# Substitutions in a minibinder against a DUF5678 protein

The target was a bacterial DUF5678 domain-containing protein.

Target sequence: MNKQELFEKNLVLTTEFSRYVLEHPEVAKRIPKDAVVVILPEYDQELAEENLKIAKARREKDQPLVLVKVEKLAPVRKSRLVRPKVEIASV

Starting binder: DDLGKLREAVESVFDRIEDGGATPADVEKFEKLLASEFSEIFSDADEETLEELAESPSFKAIAIFLRNMRLNFTSIYRNQ

This is the structural model for those sequences.
């Protein structure tokens, strides 16, 4: 896995997990403020192994390690419009 | 409120990433923007207020985002 691919995949994961934390206060309460959060996609073992390796190398002595196991990503949402009516106005 | 303003800034960054992704240079820009917004909003906060803020969902989401982005940037583009 090259550097750009690793970066792009983790950008998606961390963005979506941070979104999840914003939407779920009960999960936010469980995460210590100084934690190293490791996102482990079960569908991409190579990425999960690399993420764990990075987190362990960068973890400071007293930092909690929080593991977030992700089974899958929901599809990116498309347009939020519901059955819009499109009309061409006559001049 | 101030926490709501910070949440809106974070969500705006998330939306930009979802729409177009980000480069490593964009990560540094987002980090500076969010740090600037935090500093501007909470510059007068006392230590007790900051400790309470640190337990809020909005701050934790921001901290997780910034910390993970920094980890990814450092691991990919910097030698240690």
């Amino acid at each position: 896995m090259n550097k750009q691919e690793l970066f792009e995949k983790n950008l998606v994961l961390t963005t979506e997990f941070s979104r999840y934390v914003l939407e779920h206060p009960e999960v936010a309460k469980r995460i210590p403020k100084d934690a190293v959060v490791v996102i482990l996609p079960e569908y991409d073992q190579e990425l999960a192994e690399e993420n764990l390796k990075i987190a362990k190398a960068r973890r400071e002595k007293d930092q909690p390690l929080v593991l977030v196991k992700v089974e899958k990503l929901a599809p990116v949402r498309k347009s939020r419009l519901v059955r819009p009516k499109v009309e061409i106005a006559s001049v | 409120d101030d926490l709501g303003k910070l949440r809106e800034a974070v969500e705006s960054v998330f939306d930009r990433i979802e729409d177009g992704g980000a480069t490593p240079a964009d990560v540094e820009k987002f980090e500076k923007l969010l740090a600037s917004e935090f500093s501007e909003i909470f510059s007068d906060a006392d230590e007790e207020t900051l400790e309470e803020l640190a337990e809020s969902p909005s701050f934790k989401a921001i901290a997780i985002f910034l910390r993970n982005m920094r980890l990814n940037f450092t691991s990919i583009y910097r030698n240690q």

All structures and binding effects described here come from computation rather than measurement.

## I76V

I76V left predicted binding about as good as that of the template, the best design so far. The starting binder had no reliable pose, whereas the mutant placed V76, in helix 4, against target K3, L6 and F7. That brought no clear advantage, so the template stayed.

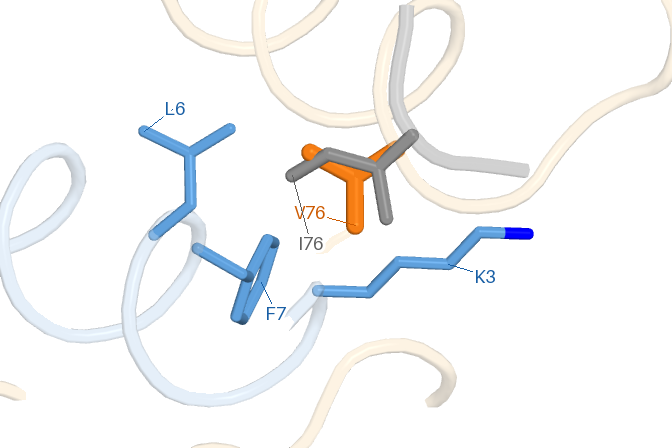
I76V beside target K3, L6 and F7, with the old side chain gray, the new one orange and target residues blue. In every panel, a dashed line is a polar contact in that particular model; the text counts only contacts that most of the models share.

## A61S+N68R+I76V

With A61S+N68R+I76V, predicted affinity went down. These substitutions made helix 4 more polar, but neither mutant nor template docked reliably, so contacts could not explain the loss.

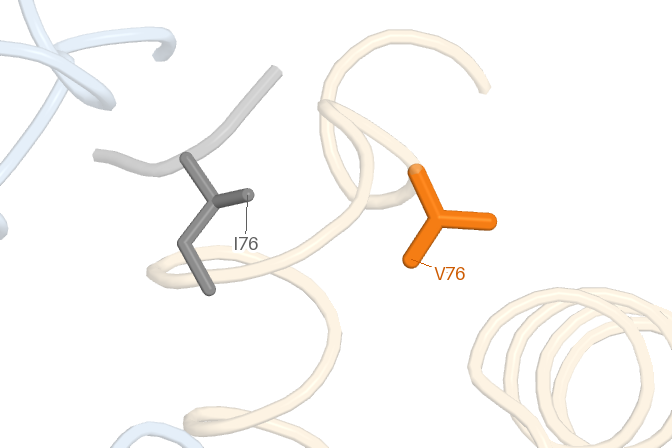
I76V, with the old binder overlaid on the new pose and no target residue near enough to draw.

## I76F

For I76F, predicted binding was essentially unchanged. The larger, aromatic side chain lay against target K3 and Q4 without evident benefit, and the template kept its isoleucine.

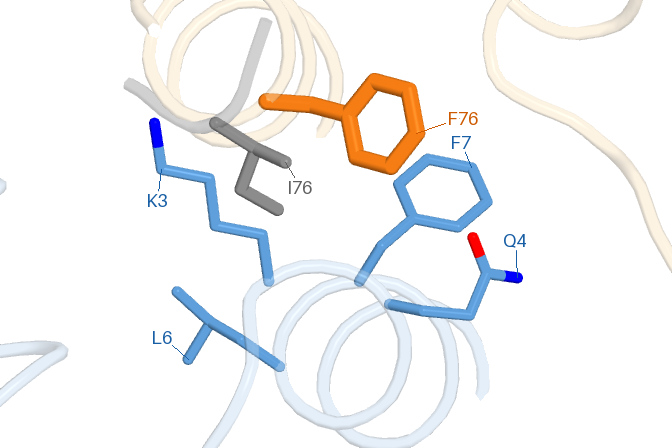
I76F with target K3, Q4, L6 and F7.

## I64L+F65M+N72A

I64L+F65M+N72A hurt predicted binding. Helix 4 lost an aromatic ring and an amide, and one branched side chain changed shape. With no dependable pose, none could be singled out.

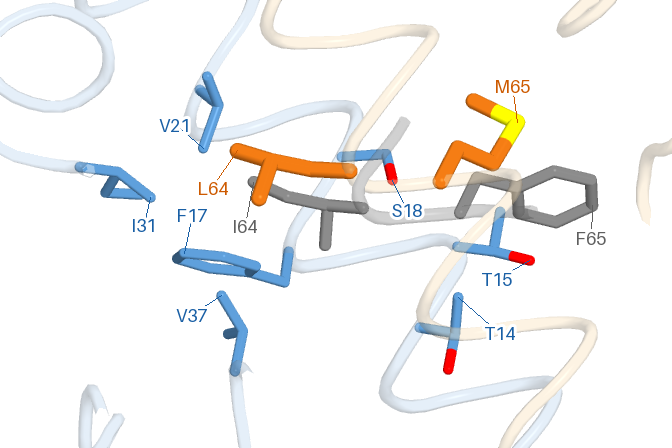
I64L and F65M near target T14, T15, F17 and V21.

## D15Y+A61L+T74I

Judged against the template, D15Y+A61L+T74I had a looser predicted hold. Adding hydrophobic bulk to helices 1 and 4 did not settle the binder onto the target.

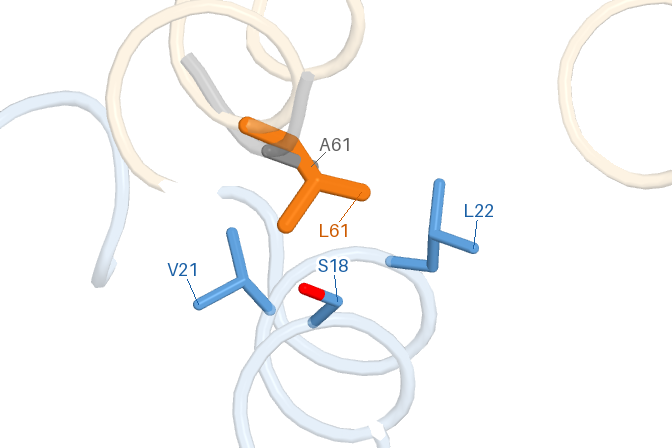
A61L with target S18, V21 and L22.

## F65V

F65V left a weaker binder in the prediction. Alone, it suggested that the large ring in helix 4 was useful, although the pose was too uncertain to show how.

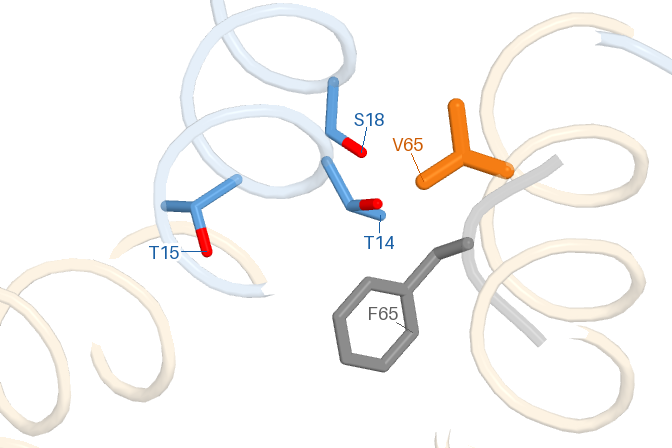
F65V with target T14, T15 and S18.

## F14R

Predicted affinity fell with F14R. A flexible, charged side chain replaced a ring in helix 1, perhaps removing useful packing surface, but no trustworthy contacts were available to confirm this.

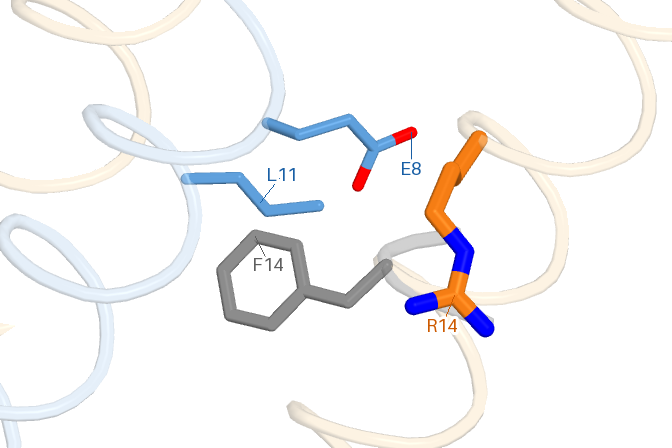
F14R near target E8 and L11, with the old binder overlaid on the new pose.

## A61L+R67S+L71M

For A61L+R67S+L71M, computed binding was weakened relative to the template. All three lay in helix 4, and the unresolved docking left their separate effects unknown.

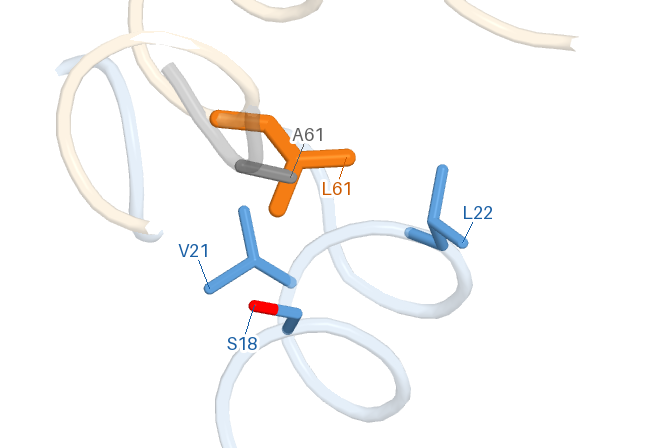
A61L beside target S18, V21 and L22.

## E18W+A61L

E18W+A61L hurt predicted binding. Both added bulk, in helices 1 and 4 respectively, and no clear pose emerged. Leucine at binder position 61 had again accompanied a loss, though never alone.

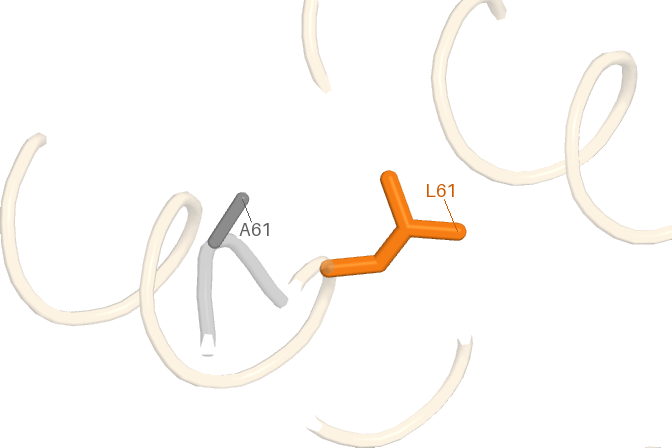
A61L, with the old binder superimposed on the new pose and no target residue in range.

## A61M+R67V+N68Y

Against the template, A61M+R67V+N68Y had a looser modelled grip. This more hydrophobic helix 4 also failed to dock convincingly, so the starting design remained the template.

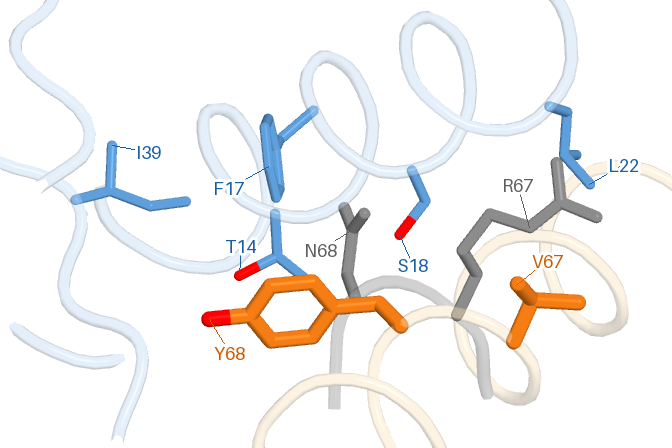
N68Y and R67V near target T14, F17 and S18, with the old binder overlaid on the new pose.

## I17V+K32E+R67K

I17V+K32E+R67K left a far stronger predicted binder and became the template. A well-defined pose appeared, with V17 in helix 1 resting on target L11 and T15, and K67 in helix 4 hydrogen-bonding to the backbone of target K33. Binder E32, in helix 2, made no lasting target contact.

The smaller valine may have eased packing, and lysine's amino group suits a backbone carbonyl. The charge reversal could also have acted indirectly, so credit belonged to the set.

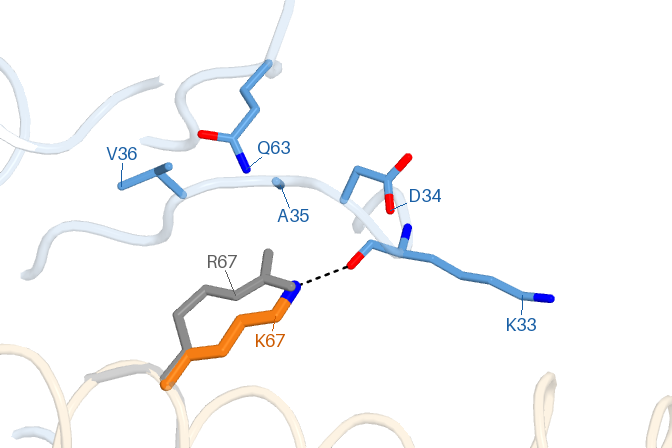
R67K with target K33, D34, A35 and V36.

## P57S+T74D

Predicted affinity rose with P57S+T74D, and both helix 4 substitutions were kept. Binder P57 had touched target P25 and A28, while S57 touched only P25. Binder D74, like the threonine before it, merely grazed target R58, though its charge was complementary.

Elsewhere, binder P24 met target F7, binder I64 met target V21, and binder N68 hydrogen-bonded to the backbone of target V37, while binder A22 left target L11. The gain may have reflected better overall seating.

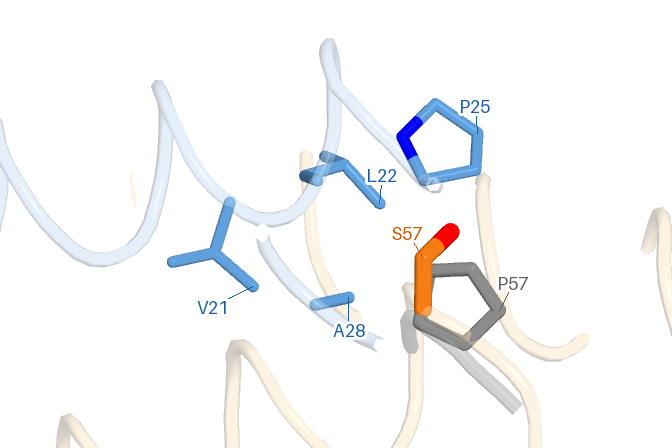
P57S with target V21, L22, P25 and A28.

## N72I

For N72I, predicted binding was weakened, and the template stayed. In helix 4, isoleucine kept asparagine's contact with target N10 and added target F7, while binder A22 and M69 also gained packing. However, binder N68 lost its contact with target T14 and its backbone bond to target V37, and binder F73 left target F7. The branched side chain may have displaced neighbours that mattered more.

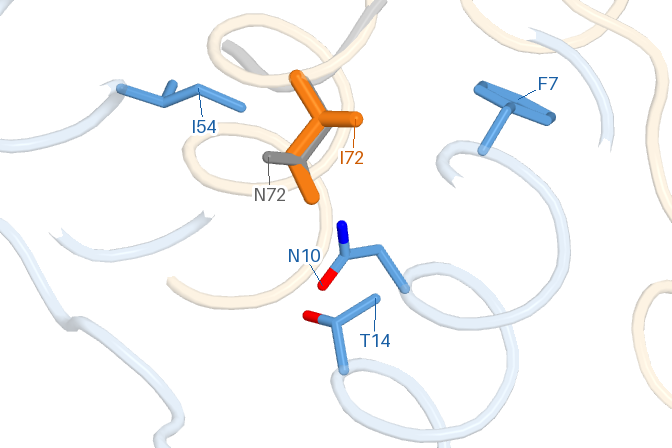
N72I with target F7, N10, T14 and I54.

## Y77F

Y77F helped predicted binding and entered the template. Removing the hydroxyl from this helix 4 ring preserved packing on target K3 and F7 but cost a hydrogen bond to the backbone of target Q4. Binder M69 gained contact with target F7, while binder E55 lost its salt bridge to target K33. Nonpolar packing around target F7 apparently outweighed both polar interactions.

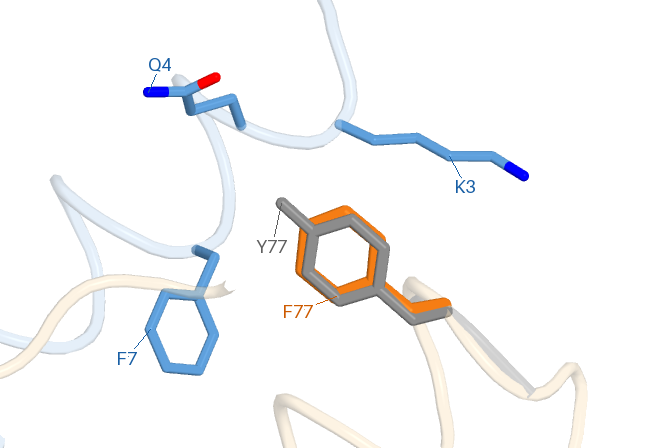
Y77F with target K3, Q4 and F7.

## I76V

Judged against the current template, I76V had a far looser predicted hold and was discarded. Binder I76 had covered target K3, L6 and F7, but valine, one carbon shorter, missed F7. Binder M69 also lost target F7, although binder V17 gained target T15.

Valine and phenylalanine had both been neutral here in the starting design. Isoleucine's fit probably mattered only once the surrounding interface was established.

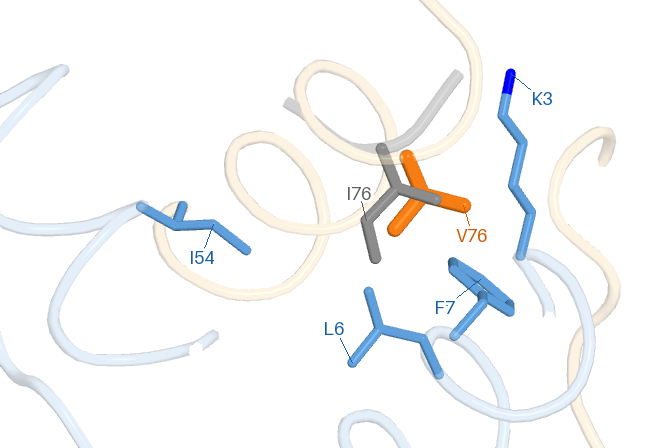
I76V with target K3, L6, F7 and I54.

## F14Y+A22H+S57T

F14Y+A22H+S57T left a stronger predicted binder, which became the template. In helix 1, Y14 retained phenylalanine's packing on target T15, S18 and R19 and a hydrogen bond with R19, adding bonds to the backbone and side chain of target S18. Binder loop residue H22 packed against target L11, which alanine had only brushed. Binder T57 rested on target L22, replacing serine's bond to that residue's backbone and its contact with target P25.

These gains plausibly offset losses that included the salt bridge from binder D15 to target R19, but no substitution was isolated.

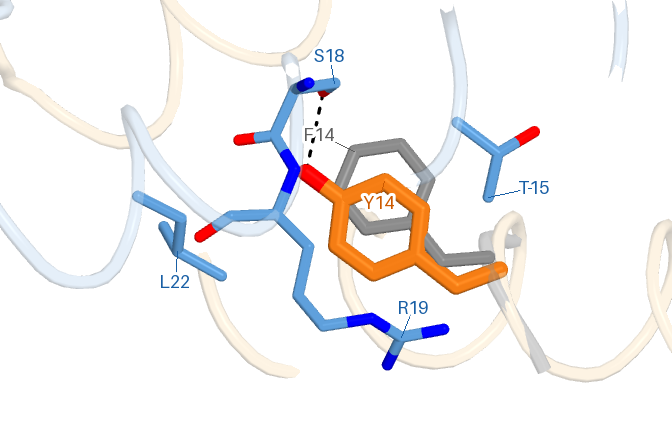
F14Y with target T15, S18, R19 and L22.

## A63R+N68R+N72I

Predicted affinity dropped sharply with A63R+N68R+N72I, all in helix 4. Binder R63 reached target K33, where alanine had made no stable contact, bringing like charges together. Binder R68 kept asparagine's contacts, added hydrogen bonds to target N10 and T14, and touched target I39. Binder I72 traded target F7 for I54.

Meanwhile, binder K60 lost its bonds to the backbone of target A28 and I31, and binder E11 left target L22. The larger side chains may have shifted the binder, so that new contacts came at the expense of established ones.

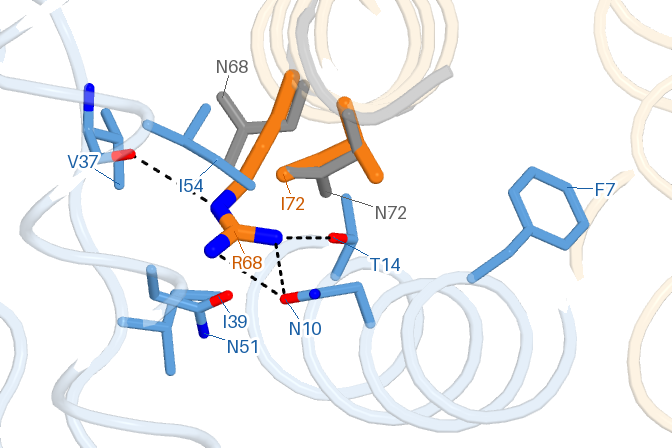
N68R and N72I with target F7, N10, T14, V37, I39 and I54.

## Y14K

For Y14K, computed binding was greatly weakened. Tyrosine's packing and hydrogen bonds at target T15, S18 and R19 gave way to an uncertain pose. As with F14R, a positive side chain had replaced a ring, suggesting that the site favored a flat surface and disfavored positive charge beside target R19.

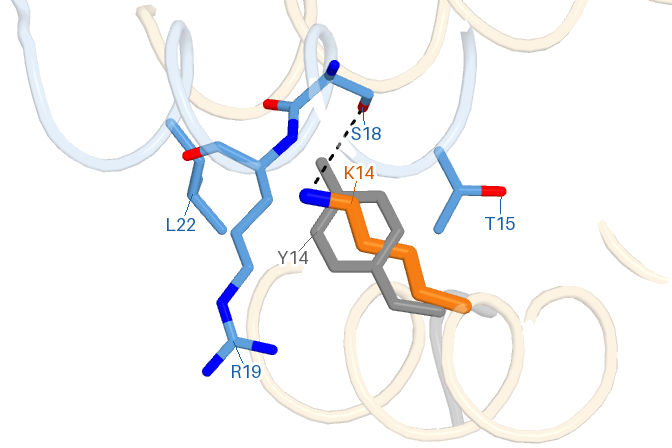
Y14K with target T15, S18, R19 and L22.

## E11A+V17I+N68R

E11A+V17I+N68R severely hurt predicted binding. In the template, binder E11 and V17 had touched target L22 and L11 respectively, and binder N68 had engaged target T14 and V37. The mutant had no reliable pose. Reversing I17V may have contributed, but N68R had also appeared only in losing combinations, so the cause remained open.

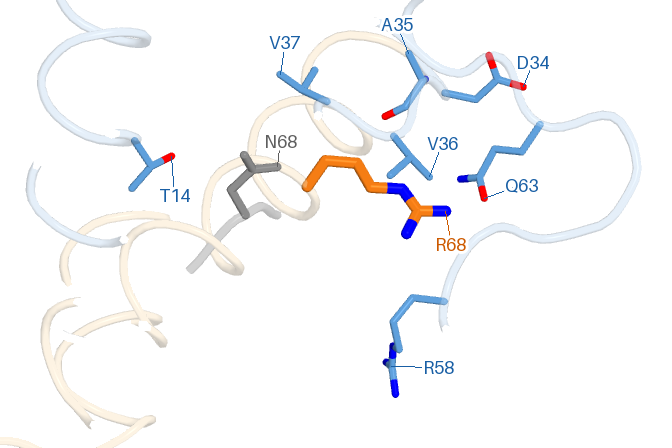
N68R near target T14, V36 and V37, with the mutant overlaid on the earlier design's pose.

## The final design

The best design carried F14Y+I17V+A22H+K32E+P57T+R67K+T74D+Y77F. It had a confidently modelled interface and far better predicted binding than the start.

Final binder: DDLGKLREAVESVYDRVEDGGHTPADVEKFEELLASEFSEIFSDADEETLEELAESTSFKAIAIFLKNMRLNFDSIFRNQ

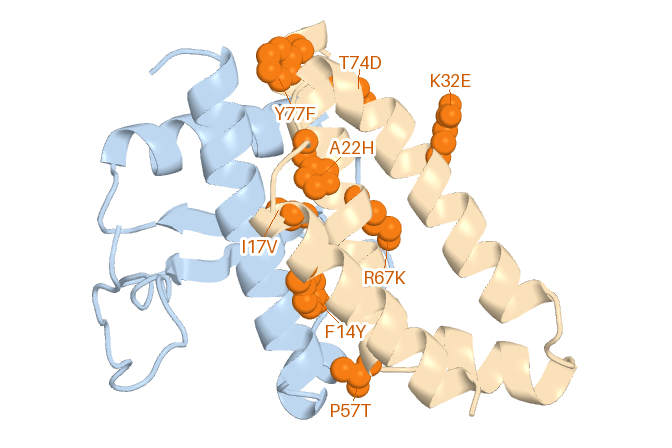
The final complex, with the target pale blue, the binder pale orange and side chains differing from the start as orange spheres.

## What the predictions favor against this target

The predictions favored close nonpolar packing around target F7, supplied by binder V27, M69, F73, I76 and F77. Single substitutions supported isoleucine over valine at binder position 76 in the docked design, and phenylalanine over tyrosine at 77.

Further along that target helix, they favored an aromatic ring at binder position 14, with tyrosine offering hydrogen bonds to target S18. Binder F65 covered target L11, T14 and T15, while binder V17 and H22 also met target L11. Small binder A61 fitted against target V21 and L22, and binder I64 against target F17, V21 and I31. Every replacement of binder A61 accompanied a loss, always in combination.

Polar contacts completed the modelled interface, though their individual value was untested. Binder K60 bonded to the backbone of target A28 and I31, binder K67 to that of K33, and binder N68 to that of V37. Binder E18 and D74 formed salt bridges with target R19 and R58 respectively, although the former also lay near like-charged target E16.

The predictions argued against positive side chains at binder position 14, valine at 65 or 76, isoleucine at 72 and, less certainly, arginine at 68. Extra bulk or extra contacts offered no predicted benefit when they disturbed the surrounding fit.